Nanobody variants against an SKP1-like protein

The target is an SKP1-like protein from Mesangiospermae, with this sequence: MASTSKKIMLRSSDGEAFEVEEAVAVESQTIKHMIEDDCADNEIPVPNVTSKILAKVLEYCKKHVDAAADKEKIPEDDLKVWDADFVKVDQNTLFDLILAANYLNIKSLLDLTCQTVAEMIKGKTPEEIRKTFNIKNDFTPEEEEEVRRENQWAFE
The binder is a nanobody, numbered sequentially from its first residue, and it starts as: QVQLVETGGGLVQAGGSLRLSCVASGGTSSIFAMGWFRQAPGKERDFVAGIRVVDGSTYYQDSVKGRFTISRDNAKNTVYLQMNSLKPEDTAVYYCKALVLNPRSPGLFDGVWGRGTLVTVSS

Predicted structure:
Amino acid sequence: MASTSKKIMLRSSDGEAFEVEEAVAVESQTIKHMIEDDCADNEIPVPNVTSKILAKVLEYCKKHVDAAADKEKIPEDDLKVWDADFVKVDQNTLFDLILAANYLNIKSLLDLTCQTVAEMIKGKTPEEIRKTFNIKNDFTPEEEEEVRRENQWAFE
Amino acid sequence: QVQLVETGGGLVQAGGSLRLSCVASGGTSSIFAMGWFRQAPGKERDFVAGIRVVDGSTYYQDSVKGRFTISRDNAKNTVYLQMNSLKPEDTAVYYCKALVLNPRSPGLFDGVWGRGTLVTVSS
């Protein structure tokens, strides 16, 4: 008897193939729509997401699918601890996860990574944020003041 | 690409109330925060109230605290501004703004503005 689960083949931007359960793949709304449009007969390319980052994204999705399937084995509090550890990564990896979660439209991962950013920038000025993330300042003095006036409330 | 549409503006007598709505569409999962600003004739655009999407924290300009309430319906990607005890000095065009997290942006965030909705408070 053939397997009761369907596998989806994904290809990262740097060419690595990943075979995953359909249940894991459809945590991405982007991939889900491609499957619904019959674009999944072969592999689904995932441009703009390297193999390193795609592996982490799929690990997250797998953990959350497994937790939803058996809440006694993976209680909600344990999943929160796992998520907290999952985002203990260097800043470049965190940004790559944010970009990947946005491209792949994985709401829970984007929420988790955005919450992580929120904690890192709490109480910082726009200049302090730029220093924290090593972002070059391309703003004129007038643009800088406008950014401070319009955005600082969100960082408090 | 995130787009914002405001509704609910109009003419109201002093002491009255209005409820503004801002509906977000197009890639809304990356919205970090949403807020309301207002611009009276001849004045700069001023912050009114904001809500941080990730944790629901709310913030108010002192002049509206206690009179205005910001809230969000997560399921509809809609932010509301309930404006009570309105005064003539509240007359302005009210704009909705979203802060969209973008690691490639030089400021880490892109600001997206709605077209605005006019609120006129008569004495």
Every structure and every statement about binding below is computed, not measured in a laboratory.

1. The first substitution is V54Y, in CDR2 of the nanobody. Val54 is a small hydrophobic residue that packs against the target's Ala118. With tyrosine in its place, the variant is a better predicted binder than the starting design, so V54Y is carried forward. Tyr54 still covers Ala118 and now also reaches the target's Gln115. The likely reason is size: a long aromatic side chain can cover more of this surface than valine can.

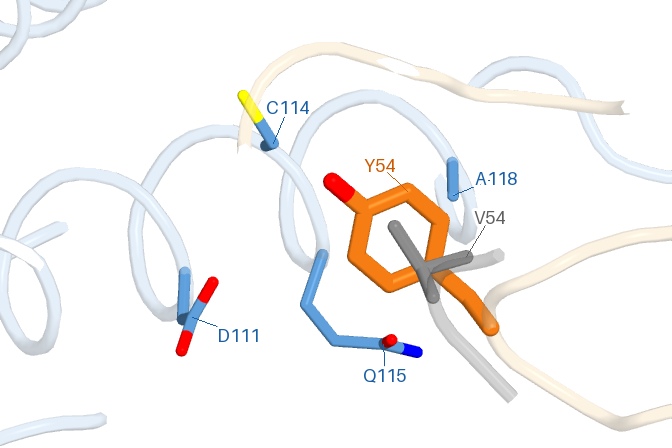
Close-up of V54Y, with the old side chain in gray, the new one in orange and the target's Asp111, Cys114, Gln115 and Ala118 in blue. Dashes in these pictures mark polar contacts in a single prediction; the discussion ignores those that don't recur across predictions.

2. This variant pairs M34Q in CDR1 with G111H in CDR3. Met34 makes only marginal contact with the target's Trp153, and Gly111 has no lasting contact at all. Computed binding goes up, and both substitutions join the working design. Gln34 touches Trp153 as lightly as methionine did, while His111 forms a hydrogen bond with the target's Asn151. That new bond may account for the gain, but the two changes were made together and neither can be credited alone.

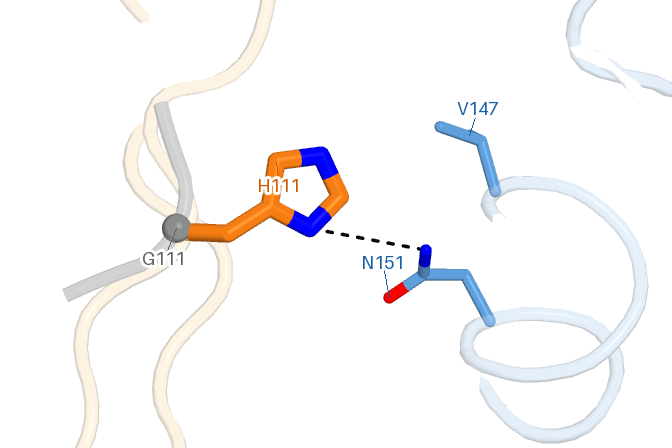
Close-up of G111H, with the target's Val147 and Asn151.

3. Two neighbors in CDR1 change together here: S29T and S30N. In the working design, Ser29 hydrogen-bonds to the target's Lys107 and Asp111 and packs on Leu110 and Asp111, whereas Ser30 only grazes Leu110 and Cys114. Predicted binding is far weaker, and the working design stays as it was. Thr29 and Asn30 both pack on Leu110, but the hydrogen bonds from position 29 are gone. Their loss is a plausible cause, though the pair leaves open how much each substitution contributes.

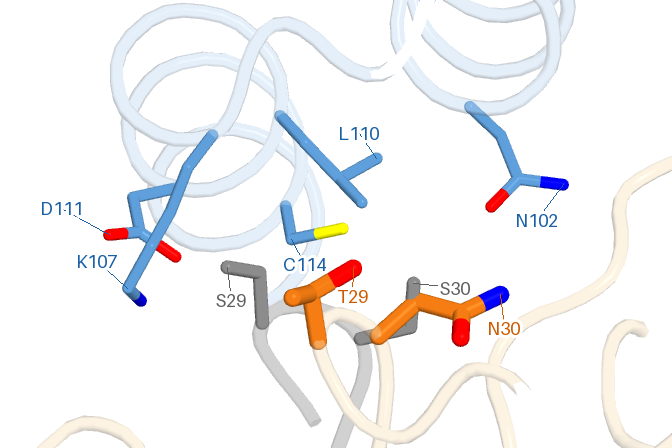
Close-up of S29T and S30N, with the target's Asn102, Lys107, Leu110, Asp111 and Cys114.

4. L99Q replaces a hydrophobic residue in CDR3 with a polar one. Leu99 packs on the target's Asn151 and Phe155. Predicted affinity holds about level, so the substitution is not adopted. Gln99 keeps its packing on Phe155 and hydrogen-bonds to Asn151. A polar contact seems to stand in for a hydrophobic one, which would fit a position that borders both kinds of target residue.

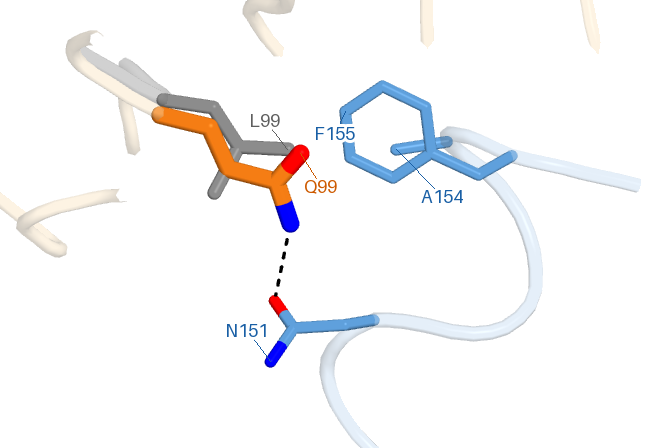
Close-up of L99Q, with the target's Asn151, Ala154 and Phe155.

5. F32P falls in CDR1, where Phe32 packs its ring among the target's Ala118, Ile121, Ala154 and Phe155. The variant is a much poorer predicted binder, and Phe32 remains. The model does not place the proline reliably, so its contacts cannot be read. One possible reason is that proline restricts the backbone and may disturb the shape of the loop.

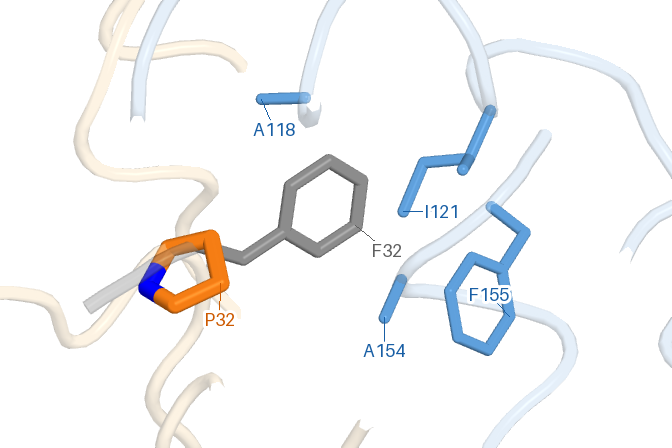
Close-up of F32P, with the target's Ala118, Ile121, Ala154 and Phe155.

6. S30N in CDR1 is combined with L101V in CDR3. Ser30 makes slight contact with the target's Leu110 and Cys114; Leu101 packs on Cys114 and Val117. The pair is predicted to diminish binding severely, and neither change is kept. Asn30 packs on Leu110, and the shorter Val101 touches Ile98 and Cys114 but no longer Val117. These shifts look too modest to explain so large a drop, and the variant cannot say which substitution matters more.

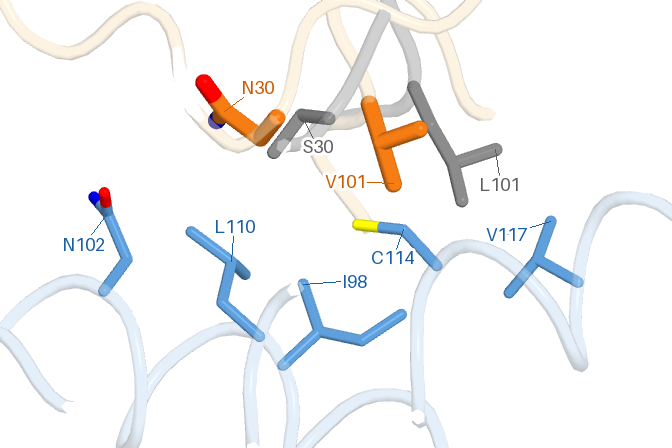
Close-up of L101V and S30N, with the target's Ile98, Asn102, Leu110, Cys114 and Val117.

7. F32V returns to the CDR1 phenylalanine that packs on the target's Ala118, Ile121, Ala154 and Phe155, this time offering a smaller hydrophobic side chain. There is essentially no change in computed binding, and the working design keeps Phe32. Val32 only brushes Ala118 and Phe155. Elsewhere, the binder's Lys97 loses its salt bridge to the target's Glu150 and its hydrogen bond to Asn151, packing on Trp153 instead. So many lost contacts would suggest a decline, and the model does not show why none appears.

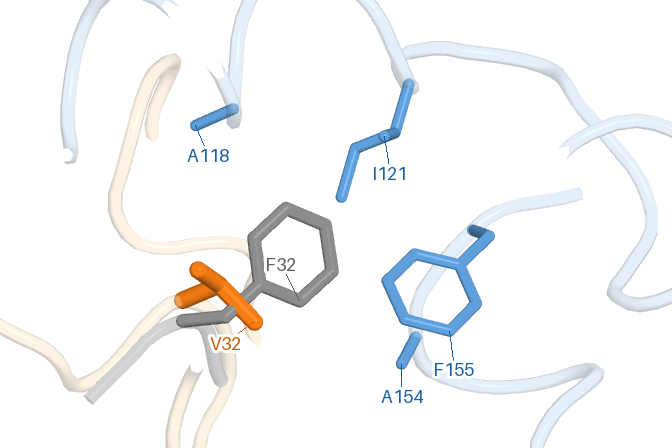
Close-up of F32V, with the target's Ala118, Ile121, Ala154 and Phe155.

8. S29A removes a single hydroxyl group from CDR1. Ser29 uses its side chain to hydrogen-bond with the target's Lys107 and Asp111, and it also packs on Leu110 and Asp111. Predicted affinity falls, and serine stays. Ala29 rests on Leu110 alone. Since this is the only substitution, the lost hydrogen bonds are a reasonable explanation, even though the binder's Arg52 and Tyr59 each gain one to the backbone of the target's Glu156.

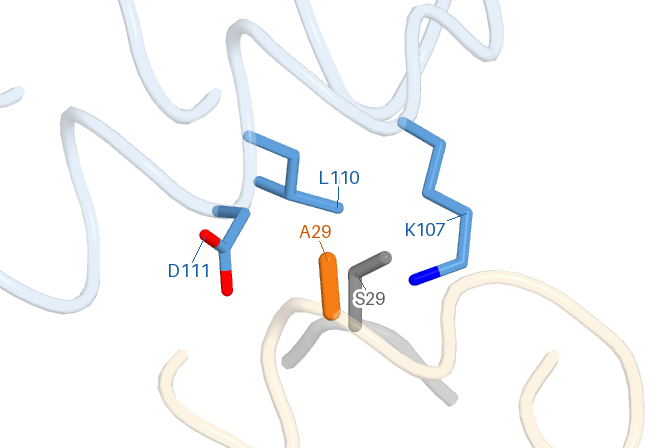
Close-up of S29A, with the target's Lys107, Leu110 and Asp111.

9. P103W puts the largest natural side chain at a CDR3 position where Pro103 packs on the target's Phe95, Ile98 and Leu99. Computed binding goes down sharply, and the proline is retained. The tryptophan has no dependable modelled position, so there are no new contacts to interpret. Its bulk may simply be too much for a site that a compact residue fills.

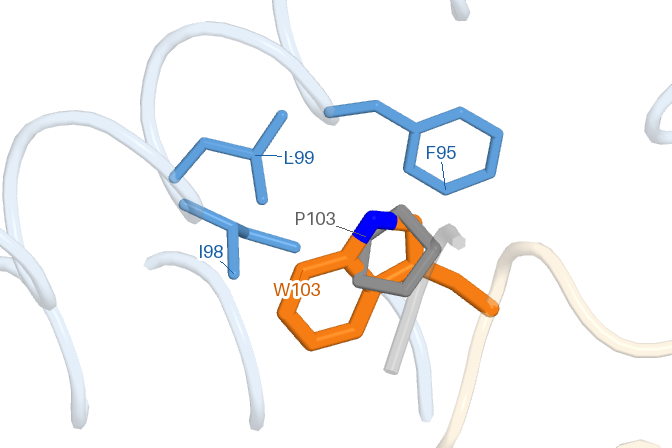
Close-up of P103W, with the target's Phe95, Ile98 and Leu99.

10. R52G strips the side chain from a CDR2 residue. Arg52 packs on the target's Ala154. The variant is a poorer predicted binder, and arginine stays in the working design. Gly52 has no steady contact with the target, as expected of a residue with no side chain to offer, and that loss probably contributes to the result.

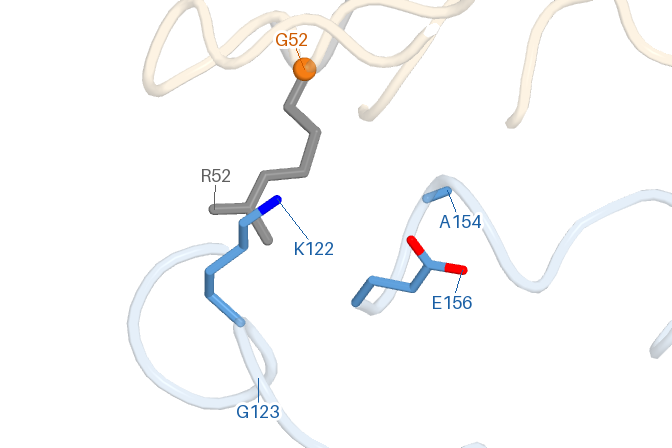
Close-up of R52G, with the target's Lys122, Gly123, Ala154 and Glu156.

11. S29M tests a long, nonpolar side chain in CDR1, where Ser29 hydrogen-bonds to the target's Lys107 and Asp111 and packs on Leu110 and Asp111. Predicted binding is weaker, so the substitution is dropped. Met29 scarcely meets Leu110. It has extra length but does not replace the serine's polar contacts, which likely explains the decline.

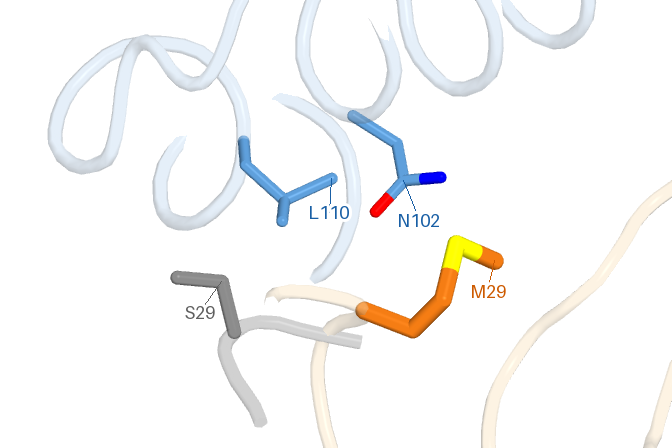
Close-up of S29M, with the old binder laid onto the new pose and the target's Asn102 and Leu110.

12. S29R brings a positive charge to the same CDR1 position, again in place of the serine that bonds to the target's Lys107 and Asp111 and packs on Leu110 and Asp111. The substitution is predicted to diminish binding, and Ser29 is kept. Arg29 packs on Lys107 and Leu110, which sets its charge close to the lysine's. Repulsion between two positive groups is a likely cost.

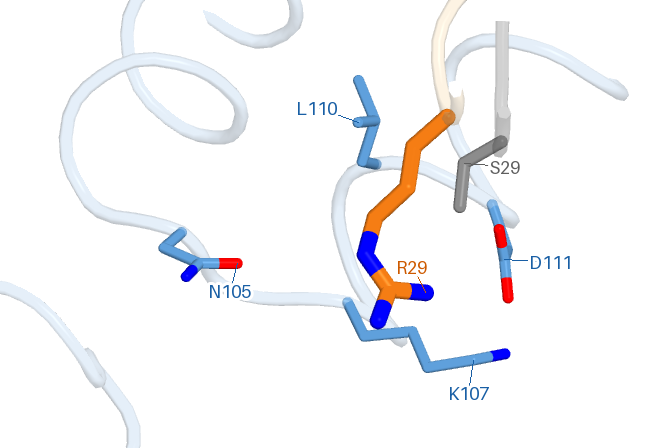
Close-up of S29R, with the target's Asn105, Lys107, Leu110 and Asp111.

13. I51V in CDR2 is paired with P103Q in CDR3. Ile51 barely meets the target's Trp153, while Pro103 packs on Phe95, Ile98 and Leu99. Predicted affinity falls steeply, and both residues revert. Val51 touches Trp153 as faintly as before. Gln103 packs on Ile98 and Asn102 and hydrogen-bonds to Asn102, but it loses Phe95 and Leu99. Swapping hydrophobic contact for a polar one may be unfavorable here, though the pairing prevents a firm assignment.

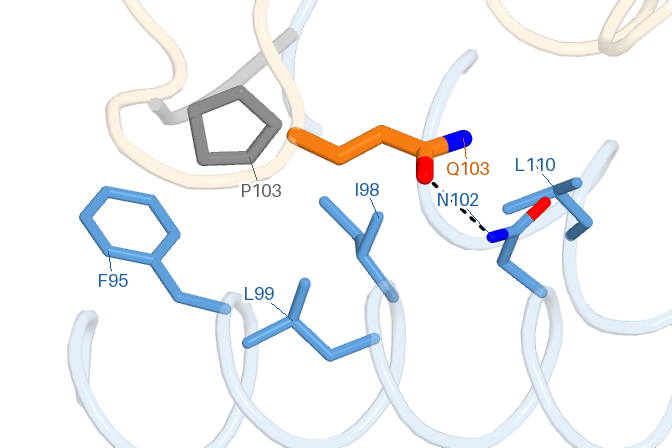
Close-up of P103Q, with the target's Phe95, Ile98, Leu99, Asn102 and Leu110.

14. L108M exchanges one hydrophobic CDR3 residue for another. Leu108 packs on the target's Phe95, Phe133 and Ile135. The variant is a poorer predicted binder, and leucine remains. Met108 keeps all three contacts and adds Ile129, so the contacts do not explain the decline.

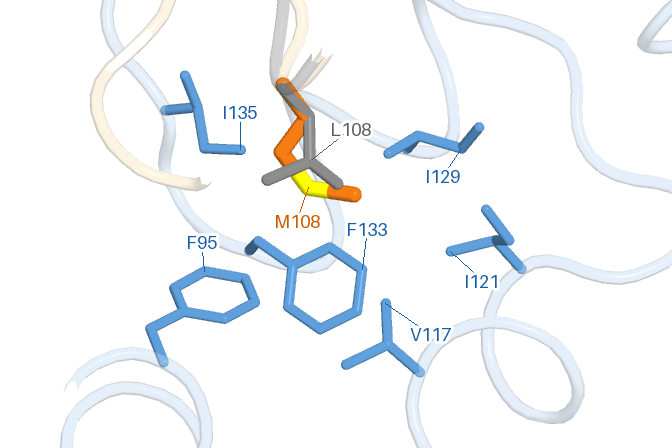
Close-up of L108M, with the target's Phe95, Val117, Ile121, Ile129, Phe133 and Ile135.

15. S30Y places an aromatic residue in CDR1, where Ser30 just touches the target's Leu110 and Cys114. The substitution is predicted to boost binding, and it enters the working design. Tyr30 packs on Leu110, Asp111 and Cys114 and hydrogen-bonds to Gln115. Nearby, the binder's Thr28 gains hydrogen bonds to Asn102, through its backbone, and to Asn105, while Ser29 gives up its bonds to Lys107 and Asp111. The larger side chain's added contacts probably outweigh that loss.

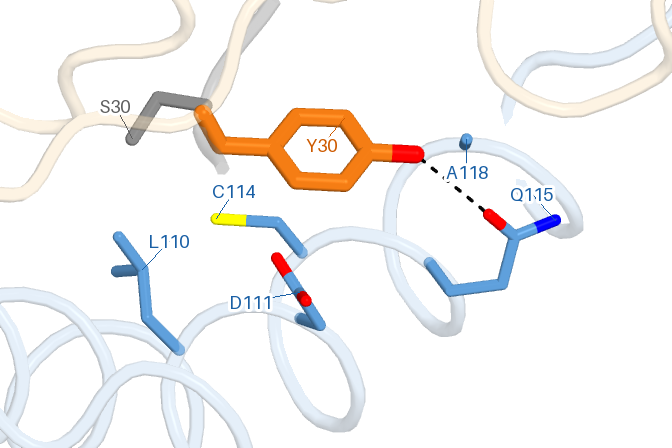
Close-up of S30Y, with the target's Leu110, Asp111, Cys114, Gln115 and Ala118.

The overall best design carries V54Y, M34Q, G111H and S30Y, and is a far better predicted binder than the starting nanobody: QVQLVETGGGLVQAGGSLRLSCVASGGTSYIFAQGWFRQAPGKERDFVAGIRVYDGSTYYQDSVKGRFTISRDNAKNTVYLQMNSLKPEDTAVYYCKALVLNPRSPGLFDHVWGRGTLVTVSS

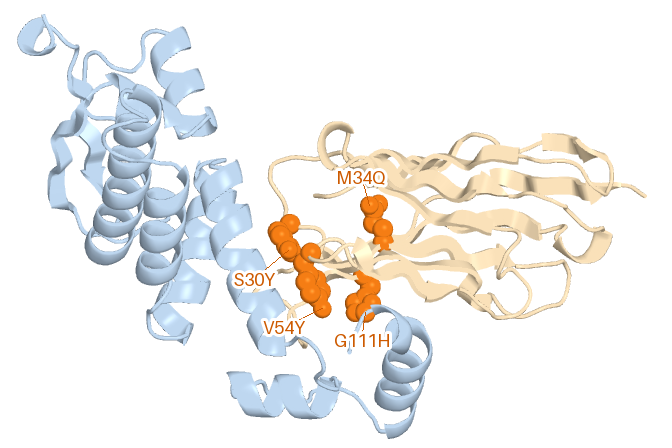
The whole final complex, with the target in pale blue, the binder in pale orange and the side chains that differ from the start as orange spheres.

What this target wants from a binder

The predictions favor tyrosine at positions 30 and 54, where a large side chain with both aromatic and polar character meets the helix surface around Leu110 to Ala118. Asparagine at 30 appears only in poor variants, always with a second change, so the case against it is suggestive. At position 29, small, polar serine is favored over alanine, methionine and arginine when residue 30 is also serine. Its hydrogen bonds are not indispensable, since they disappear once Tyr30 is present.

In CDR3, Pro103 suits the hydrophobic patch of Phe95, Ile98 and Leu99. Avoid tryptophan there, and treat glutamine with caution, as it was tried only alongside I51V. Leucine is preferred to methionine at 108, for reasons the contacts do not reveal. Position 99 accepts leucine or glutamine, and His111 is a promising partner for Asn151, although it arrived together with M34Q. Arg52 is worth keeping over glycine. At position 32, a hydrophobic side chain is favored and proline is best avoided; valine does about as well as phenylalanine.